A protein surface that mixes charged, polar and hydrophobic side chains sets a binder a difficult chemical problem. Burying the hydrophobic groups is favorable, but any charge or hydroxyl buried alongside them gives up its water and needs a new partner. The site considered here is such a mixture, spread over helices and loops of subunit IIB of a PTS sugar transporter from an unclassified Anaerolineae bacterium. The sequence shown may be just one domain of the protein.

Target sequence: MEIKTACGAGQGSSLVLRMWTEDVVKEMGIEARVESMDVSAARSAKCDLVLTSKALVEVVSSPNHETRWVTNYIDKVSIREQLEAFCDGHGISYKKKGE

The binder is an antibody Fv, made of a heavy and a light variable domain.

Starting binder: VH: EVQLVQSGAEVKKPGASVKVSCKASGYDFTKGLLYWVRQAPGQGLEWIGEIIPVINEKNFNEKFKSRATLTVDTSTSTAYLELSSLRSEDTAVYYCARYSNFKYWGQGTLVTVSS VL: DIQMTQSPSSLSASVGDRVTITCKASQNINKLLAWFQQKPGKAPKGLIRSASTLLSGVPSRFSGSGSGTDFTLTISSLQPEDFATYYCQQHSSFPYTFGQGTKVEIK

The two are predicted to dock like this:
């Protein structure tokens, strides 16, 4: 599956979210490609999931992808909660935390 | 309730500049984006560009990119469109609108460019 | 630029009529299309986003359908307040172009 990260001003916050999201994907044992992208490009992106911030969720929401937002870009718990919710909604199996 | 209130009508000469304001209220100005549209008398709608206030990111119709400036003042929840090097064909009503909820538009600002 | 073509350019209808307006995109825009209503001397007002999602406060007699290049706005039973000009707009790529408009007049 394809996941895009698009959040906040400057490239640093999107890259941090990308890095943590990649770590969580690996810990969950799911097959996913994670890429950062510009906020403007995220609105028309065709992918499975866009992860963003609360301030930007209205900007990036689109029928071309599911959109979810995280409360803290450096908090893997927040990211994992959103990825688990996405996987649960789509019937995608993943490793539970502490496996 | 969401409101977008624009500055008053302007009369300008060719070659001048105009700056139209759009003051937002009733929602968190740092969420979402505003875009600008114009309508020449008796004509259809033309998209000018947009601004995302929280990150100050701007996107333009290439037709206007060299003459248009989009800015925001988050402390006053106000967006601005400045259009320079005005021509008679720039005579139009200029609107601001909220992208994600197109229900709310500004009342429009008539800019008349005449010699 | 993506060209948006509306049909018809104008129509005359009576209160109670079913009205259908079409919008065709010059390339695939998926469902990234909005519909607007504009009355003379007033700002445009959004009706539908994402091809078929009715905005809050918009009467249920309005509906939208379509995907790809062909889109339809339908008014199931025209009311006196629905006489206006209707525009579609694509949100797939910059510039976000509008159709030329469809004027709905009283017969």
């Amino acid at each position: 599956m394809e996941i895009k990260t698009a959040c906040g001003a400057g490239q640093g916050s999107s890259l941090v979210l990308r890095m943590w999201t990649e770590d969580v994907v690996k810990e969950m044992g799911i097959e996913a490609r994670v890429e950062s992208m510009d906020v403007s490009a995220a609105r028309s992106a065709k992918c499975d999931l866009v992860l963003t911030s609360k301030a930007l969720v209205e900007v990036v929401s689109s029928p071309n992808h599911e959109t979810r937002w995280v409360t803290n870009y450096i908090d893997k718990v927040s990211i994992r909660e959103q990825l688990e919710a996405f996987c649960d909604g789509h019937g995608i199996s993943y490793k539970k935390k502490g496996e | 309730e969401v409101q977008l209130v624009q500055s008053g009508a302007e009369v300008k000469k060719p070659g001048a500049s105009v700056k139209v304001s759009c003051k937002a209220s009733g929602y968190d100005f740092t969420k979402g984006l505003l875009y600008w549209v114009r309508q020449a008398p008796g004509q259809g709608l033309e998209w000018i560009g947009e601004i995302i206030p929280v990150i100050n990111e701007k996107n333009f119709n290439e037709k206007f990119k060299s003459r248009a400036t989009l800015t925001v003042d988050t402390s006053t929840s106000t967006a601005y469109l400045e259009l320079s090097s005005l021509r008679s064909e720039d005579t139009a009503v200029y609107y601001c609108a909220r992208y994600s909820n197109f229900k709310y538009w500004g009342q429009g600002t008539l800019v008349t460019v005449s010699s | 630029d993506i060209q948006m073509t509306q049909s018809p350019s104008s129509l005359s209808a009576s209160v109670g009529d079913r009205v259908t307006i079409t919008c065709k995109a010059s390339q695939n825009i998926n469902k990234l299309l909005a519909w607007f209503q504009q009355k003379p001397g007033k700002a445009p007002k959004g009706l539908i986003r994402s091809a078929s999602t009715l905005l809050s406060g918009v009467p249920s007699r309005f509906s939208g359908s379509g995907s790809g290049t062909d889109f339809t706005l339908t008014i199931s039973s025209l009311q006196p307040e629905d006489f206006a000009t209707y525009y579609c707009q694509q949100h797939s790529s910059f510039p976000y172009t509008f159709g030329q408009g469809t004027k709905v007049e009283i017969k």

Binder residues carry the prefix H: or L:, and target residues carry none. Numbering runs sequentially along each chain and follows no antibody scheme. All structures and binding outcomes here come from computer prediction, and none has been measured. Each variant is compared with the parent sequence, meaning the best design up to that point. The first parent is the starting binder, which the model cannot place reliably on the target.

Introduce H:S100→Y, in CDR-H3, and what you get is a decline in predicted binding. Tyrosine keeps a hydroxyl but carries it on a large aromatic ring. Neither version of the binder has a dependable position on the target, so there are no contacts to explain the decline. The serine stays.

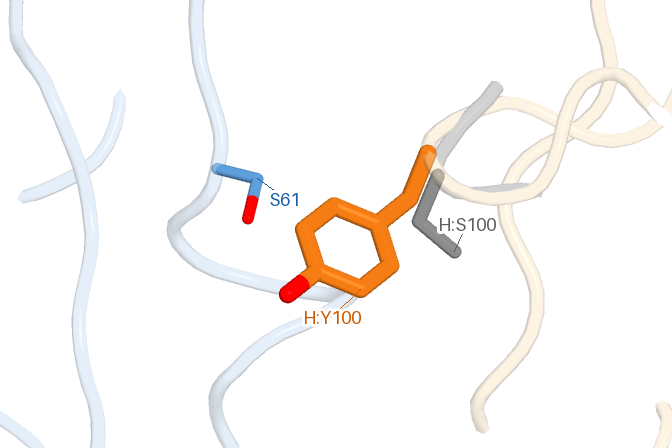
H:S100→Y near target S61, with the old binder laid onto the new pose; in the close-ups, the old side chain is gray, the new one orange and target residues blue. Only one of the repeated predictions is pictured each time, with dashes for its possible hydrogen bonds; only those that persist from model to model count as bonds in the text.

If H:K31→H is made, the binder is predicted to bind the target far better. A well-defined complex now appears, with this CDR-H1 histidine resting against K54 and A55 in a target helix. A lysine here would bring its positive charge close to K54, whereas histidine is shorter, mostly neutral and has a flat face to offer. Relief of that repulsion is a reasonable inference, although the earlier design gives no trustworthy geometry to check it against. This variant becomes the parent sequence.

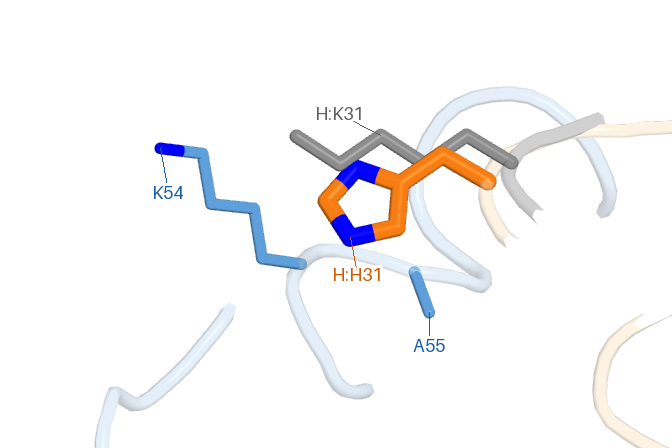
H:K31→H with target K54 and A55.

For the H:R98→H variant, the predicted strength of binding shrinks sharply. In the parent, this CDR-H3 arginine forms a salt bridge with E58, and without it the model no longer settles on a complex. Histidine has neither the reach nor the dependable positive charge of arginine, so it probably leaves the carboxylate unpaired. The arginine is retained.

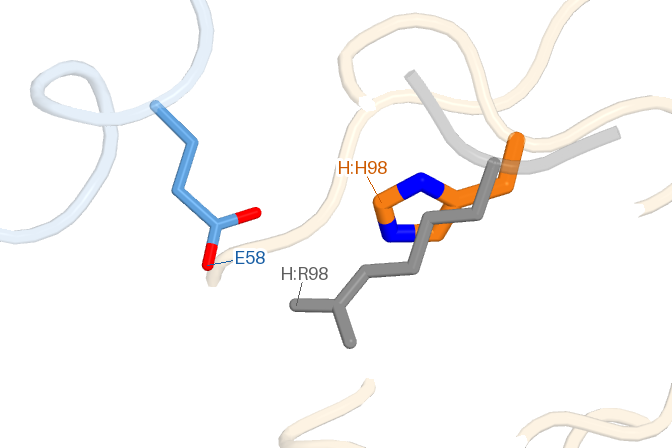
H:R98→H with target E58.

The mutant L:Y96→P has greatly diminished target binding in the prediction. The tyrosine, in CDR-L3, hydrogen bonds to R43, while the proline variant has no reliable placement. Proline lacks a polar side chain and also restricts the backbone, so the cost could come from the missing bond, a reshaped loop or both. The swap is dropped.

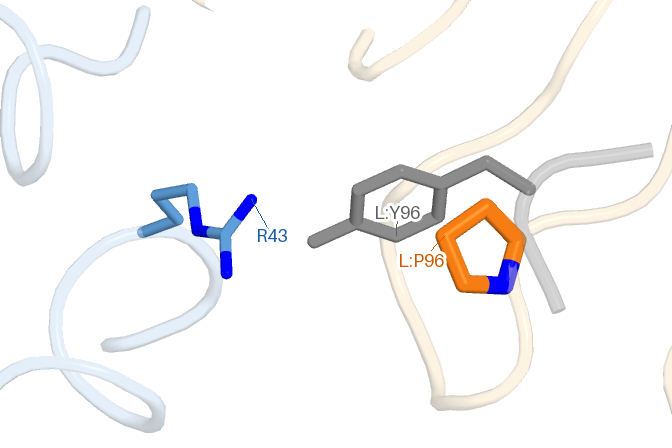
L:Y96→P with target R43.

Once L:L32→Y is made, the binder is expected to grip the target much more loosely than the parent sequence does. This CDR-L1 leucine fits against S44 and P63, where a target helix and loop come together. With tyrosine, the binder's position becomes uncertain. A long, rigid ring may simply be too much for a space that suits a branched aliphatic side chain, and leucine remains.

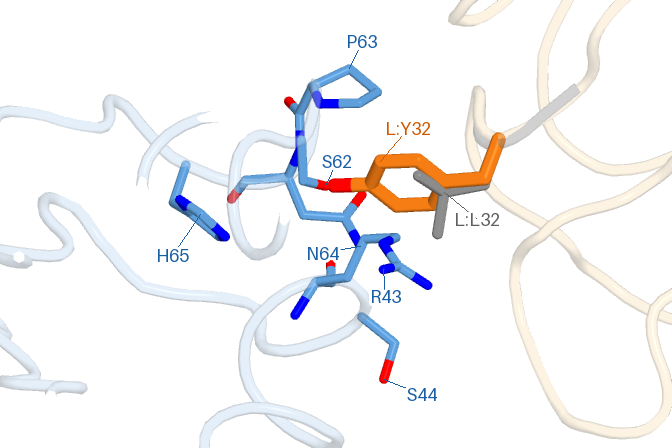
L:L32→Y laid onto the earlier design's pose, with target R43, S44, S62, P63, N64 and H65.

Under H:I52→L, predicted affinity for the target goes down steeply. The CDR-H2 isoleucine makes a hydrophobic contact with V59, and the leucine variant yields no convincing complex. The two residues are isomers of similar hydrophobicity, but isoleucine branches one carbon nearer the backbone. Shape may therefore matter here, though the contact alone does not explain so large a loss. The parent is unchanged.

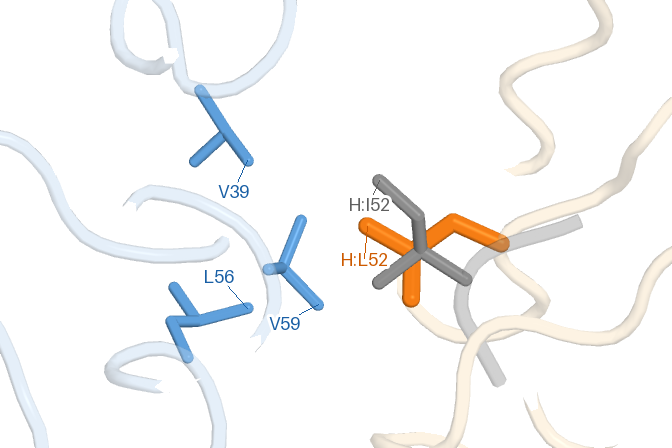
H:I52→L with target V39, L56 and V59.

Introduce H:I55→W and the result is a large decline in computed binding. This isoleucine, also in CDR-H2, lies against G8, A9 and V39. Glycine and alanine let a side chain come very close to the target backbone, which probably leaves little room for an indole. The model cannot seat the tryptophan variant with any certainty, and isoleucine is kept.

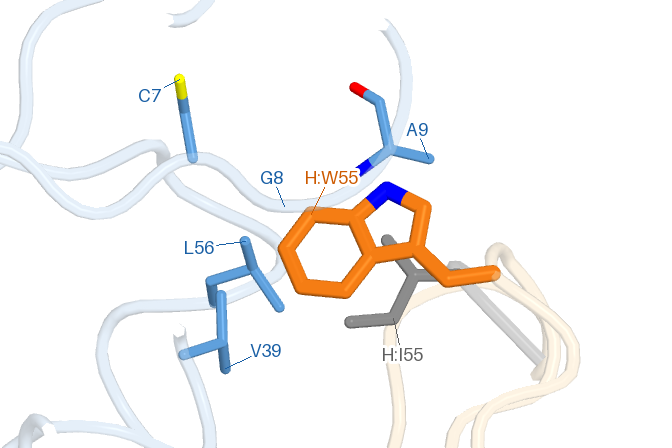
H:I55→W laid onto the earlier design's pose, with target C7, G8, A9, V39 and L56.

If H:G32→Q is made, the prediction is that the binder will bind the target far worse. The CDR-H1 glycine forms a hydrogen bond with A55, main chain to main chain. Glutamine has the backbone groups to do the same, yet the defined complex disappears. Its side chain likely obstructs the close approach or disfavors a loop conformation that glycine allows. Glycine stays.

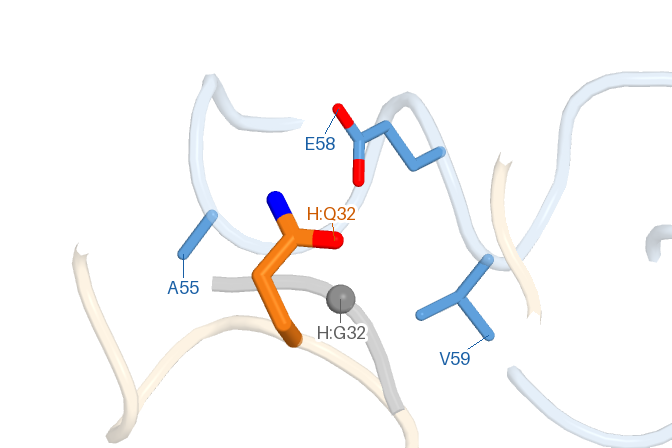
H:G32→Q laid onto the earlier design's pose, with target A55, E58 and V59.

For the L:S50→P variant, modelled binding strength shrinks. This CDR-L2 position touches P63 both as serine and as proline, so the contacts do not account for the difference. One possibility is that proline strains the antibody loop by constraining its backbone and removing an amide hydrogen. The swap is not carried forward.

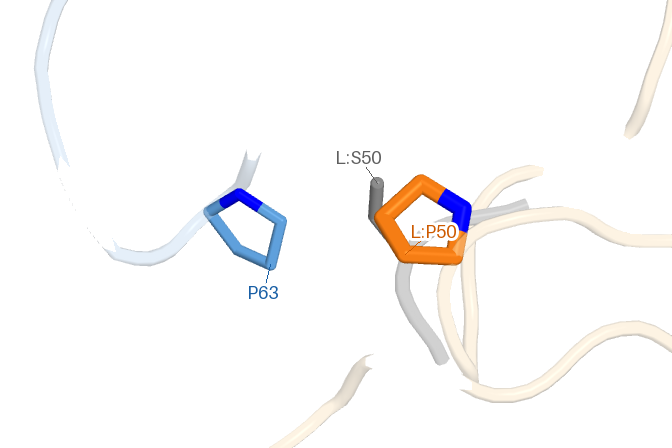
L:S50→P with target P63.

The mutant H:E50→F shows strongly diminished binding in the model. The CDR-H2 glutamate only grazes R43 in the parent, but it does put a negative charge near that arginine. Phenylalanine removes the charge and adds bulk, and either change could be why the variant has no settled position. A residue with little direct contact is not necessarily free to change, and the glutamate is retained.

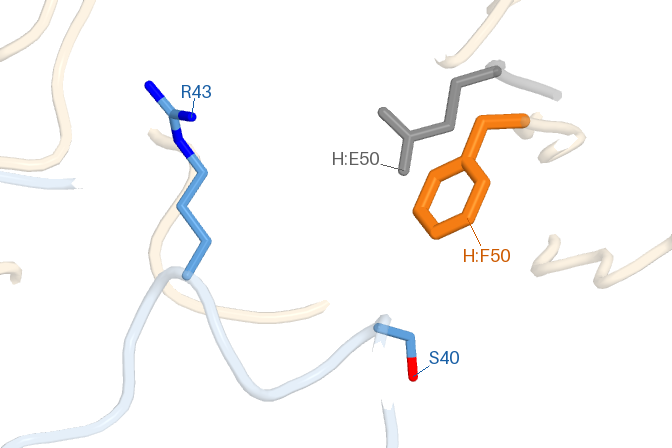
H:E50→F with target S40 and R43.

Once H:S100→Y is made in the parent carrying H:H31, the binder is predicted to grip the target more tightly. The serine touches E58 and hydrogen bonds to it. Tyrosine gives up that bond but lies across both E58 and S61, and the broader contact apparently outweighs the loss. The same swap was unfavorable in the starting binder, which suggests that the ring helps only when the rest of the interface holds it in place. This variant is the new parent sequence.

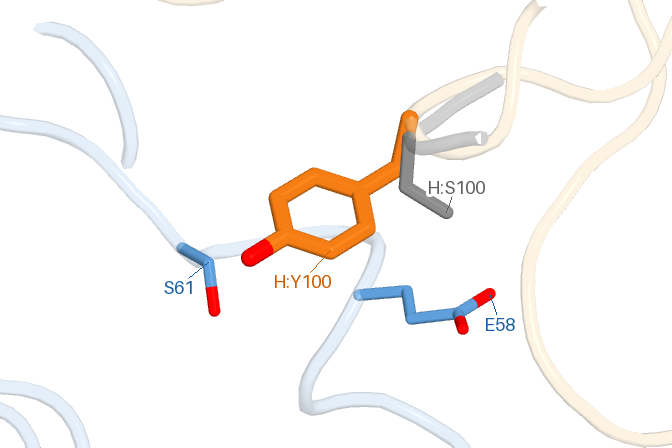
H:S100→Y with target E58 and S61.

Under H:Y100→D, computed affinity goes down a long way. The ring that covered E58 and S61 is gone, and the model loses its clear picture of the complex. Aspartate would set a negative charge beside E58. Since serine, which is also small, supports a defined complex here, repulsion is a likelier main cause than size. Tyrosine remains.

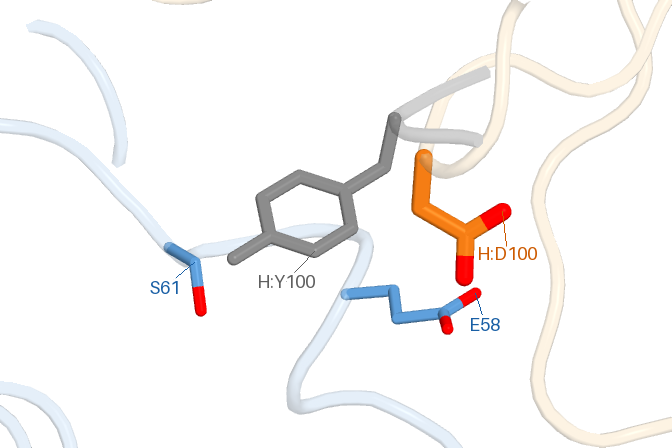
H:Y100→D laid onto the earlier design's pose, with target E58 and S61.

Introduce L:N30→D and you get an improvement in predicted binding. The CDR-L1 asparagine just brushes K46 and N64, both in target loops. Aspartate, nearly identical in shape, forms a salt bridge with K46 and sits against N64 with a hydrogen bond. Elsewhere, H:N59 gains a hydrogen bond to S40, while H:Y99 loses its hydrogen bond to R43 and L:Y96 loses its packing against that arginine. The new charge pair is the most plausible source of the net gain, and this variant becomes the parent sequence.

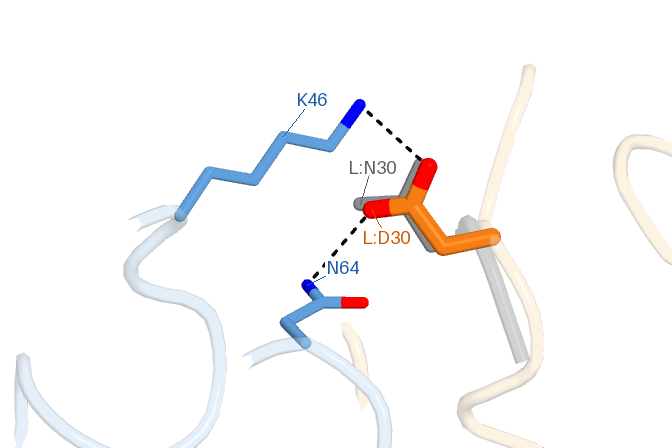
L:N30→D with target K46 and N64.

If H:L33→A is made, the binder is expected to bind the target much worse. The CDR-H1 leucine presses against V59, whereas alanine makes only glancing contact with R43 and E58. The binder shifts on the target, and H:N59 loses its hydrogen bond to S40. The leucine's hydrophobic bulk seems to help position the rest of the interface, and it is kept.

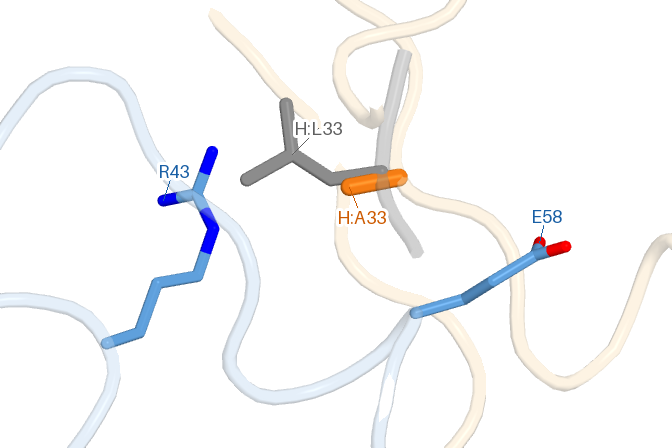
H:L33→A with target R43 and E58, the old binder laid onto the new pose.

For the L:S50→D variant, the predicted strength of binding persists at about the parent's level. Aspartate touches P63, as serine does. Farther away, H:Y99 recovers its hydrogen bond to R43 and L:Y96 its packing there, but H:E57 and H:N59 lose their hydrogen bonds to S40, changes that may roughly cancel. Tolerance of aspartate fits the idea that proline's difficulty here lies in the backbone. With no clear gain, serine stays.

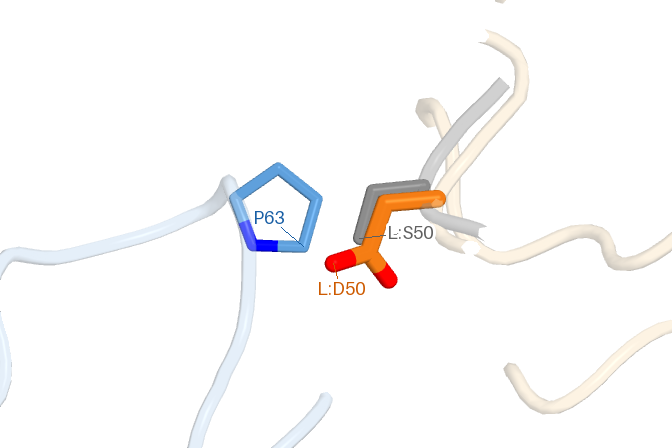
L:S50→D with target P63.

The mutant H:V54→M has severely diminished binding by prediction. The CDR-H2 valine nestles against A55 and L56, and with methionine no dependable complex emerges. Both side chains are hydrophobic, so the extra length and flexibility of methionine are the probable trouble at a spot that suits a compact group. The swap is discarded.

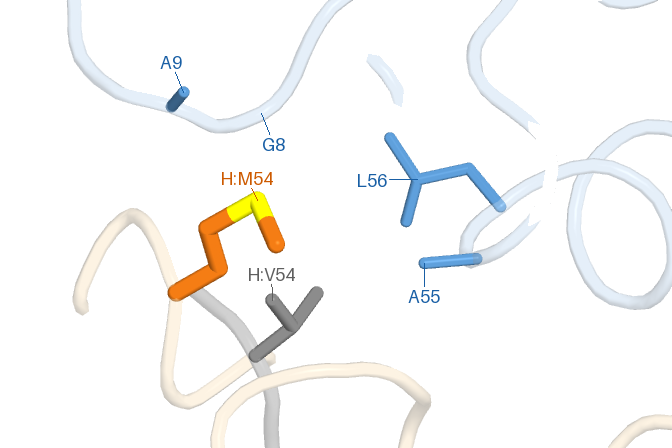
H:V54→M with target G8, A9, A55 and L56.

Once L:K31→F is made, the modelled binder grips the target far more loosely than the parent sequence does. The CDR-L1 lysine lies against P63, a reminder that its hydrocarbon stem can serve as a packing surface. Phenylalanine contacts K46 instead, with the binder in a different orientation. The rigid ring perhaps cannot follow the path of the flexible chain, and lysine is retained.

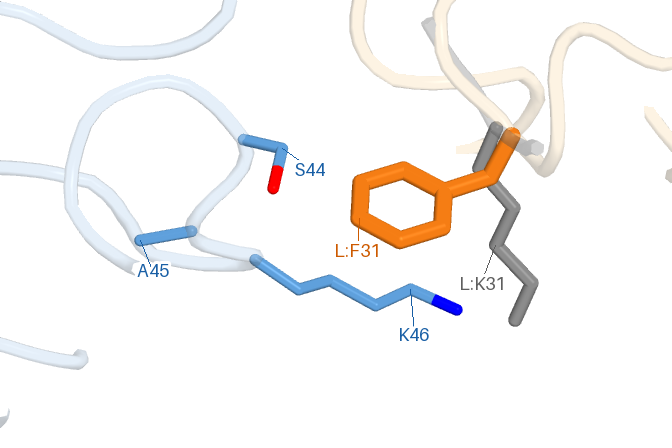
L:K31→F with target S44, A45 and K46, the old binder laid onto the new pose.

Under L:L32→W, expected affinity goes down drastically. Leucine's fit against S44 and P63 gives way to a binder that the model cannot position reliably. Tyrosine has the same effect here, so the two variants together suggest that this space is too tight for large aromatic rings. Leucine stays.

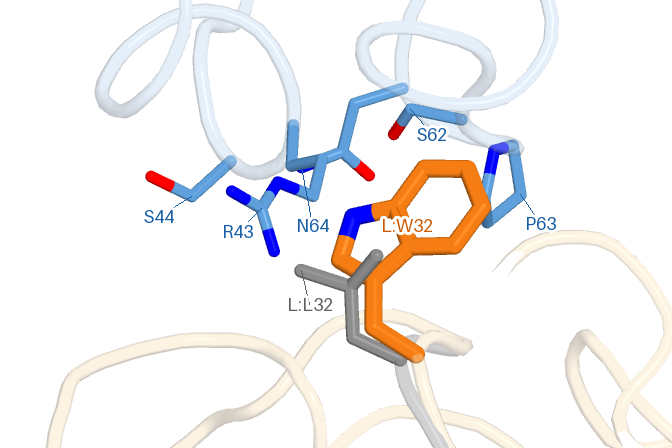
L:L32→W laid onto the earlier design's pose, with target R43, S44, S62, P63 and N64.

The best design overall is H:K31→H/H:S100→Y/L:N30→D. It is predicted to bind far better than the starting binder, and its interface is modelled with confidence.

Final binder: VH: EVQLVQSGAEVKKPGASVKVSCKASGYDFTHGLLYWVRQAPGQGLEWIGEIIPVINEKNFNEKFKSRATLTVDTSTSTAYLELSSLRSEDTAVYYCARYYNFKYWGQGTLVTVSS VL: DIQMTQSPSSLSASVGDRVTITCKASQNIDKLLAWFQQKPGKAPKGLIRSASTLLSGVPSRFSGSGSGTDFTLTISSLQPEDFATYYCQQHSSFPYTFGQGTKVEIK

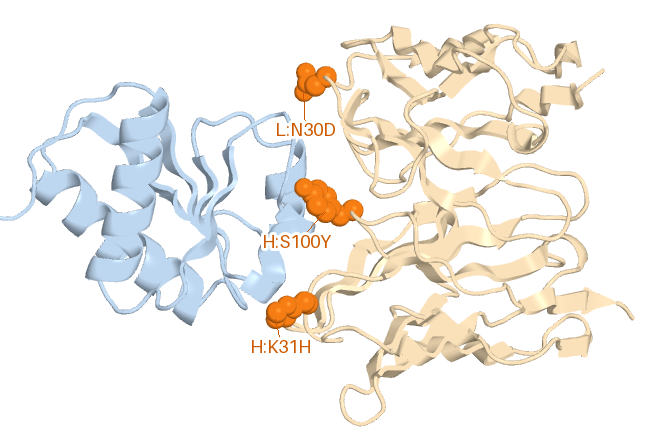
The whole final complex, with the target pale blue, the binder pale orange and the side chains that differ from the start shown as orange spheres.

For this target, the predictions favor closely fitted aliphatic side chains on the nonpolar patches: H:L33 and H:I52 against V59, H:V54 against A55 and L56, H:I55 against G8 and V39, and L:L32 against S44 and P63. Beside K54 and A55 they favor histidine over lysine at H:31, followed by a glycine that lets the backbone bond to A55. With that histidine in place, they favor tyrosine at H:100 to cover E58 and S61.

They also favor opposite charges for the target's charged groups. In the final model, H:R98 pairs with E58, L:D30 with K46 and H:E50 with R43, which also hydrogen bonds to L:Y96. L:K31 and a small polar residue at L:50 rest on P63. H:E57, H:N59 and L:F94 meet S40, and H:Y99 meets R43, although these four positions are untested.

The changes to avoid, according to the predictions, are enlarging, trimming or reshaping the fitted aliphatic residues, adding a side chain at H:32, and putting an acid next to E58. Removing the partners of E58 or R43 is also disfavored, as are phenylalanine at L:31 and proline at L:50 or L:96.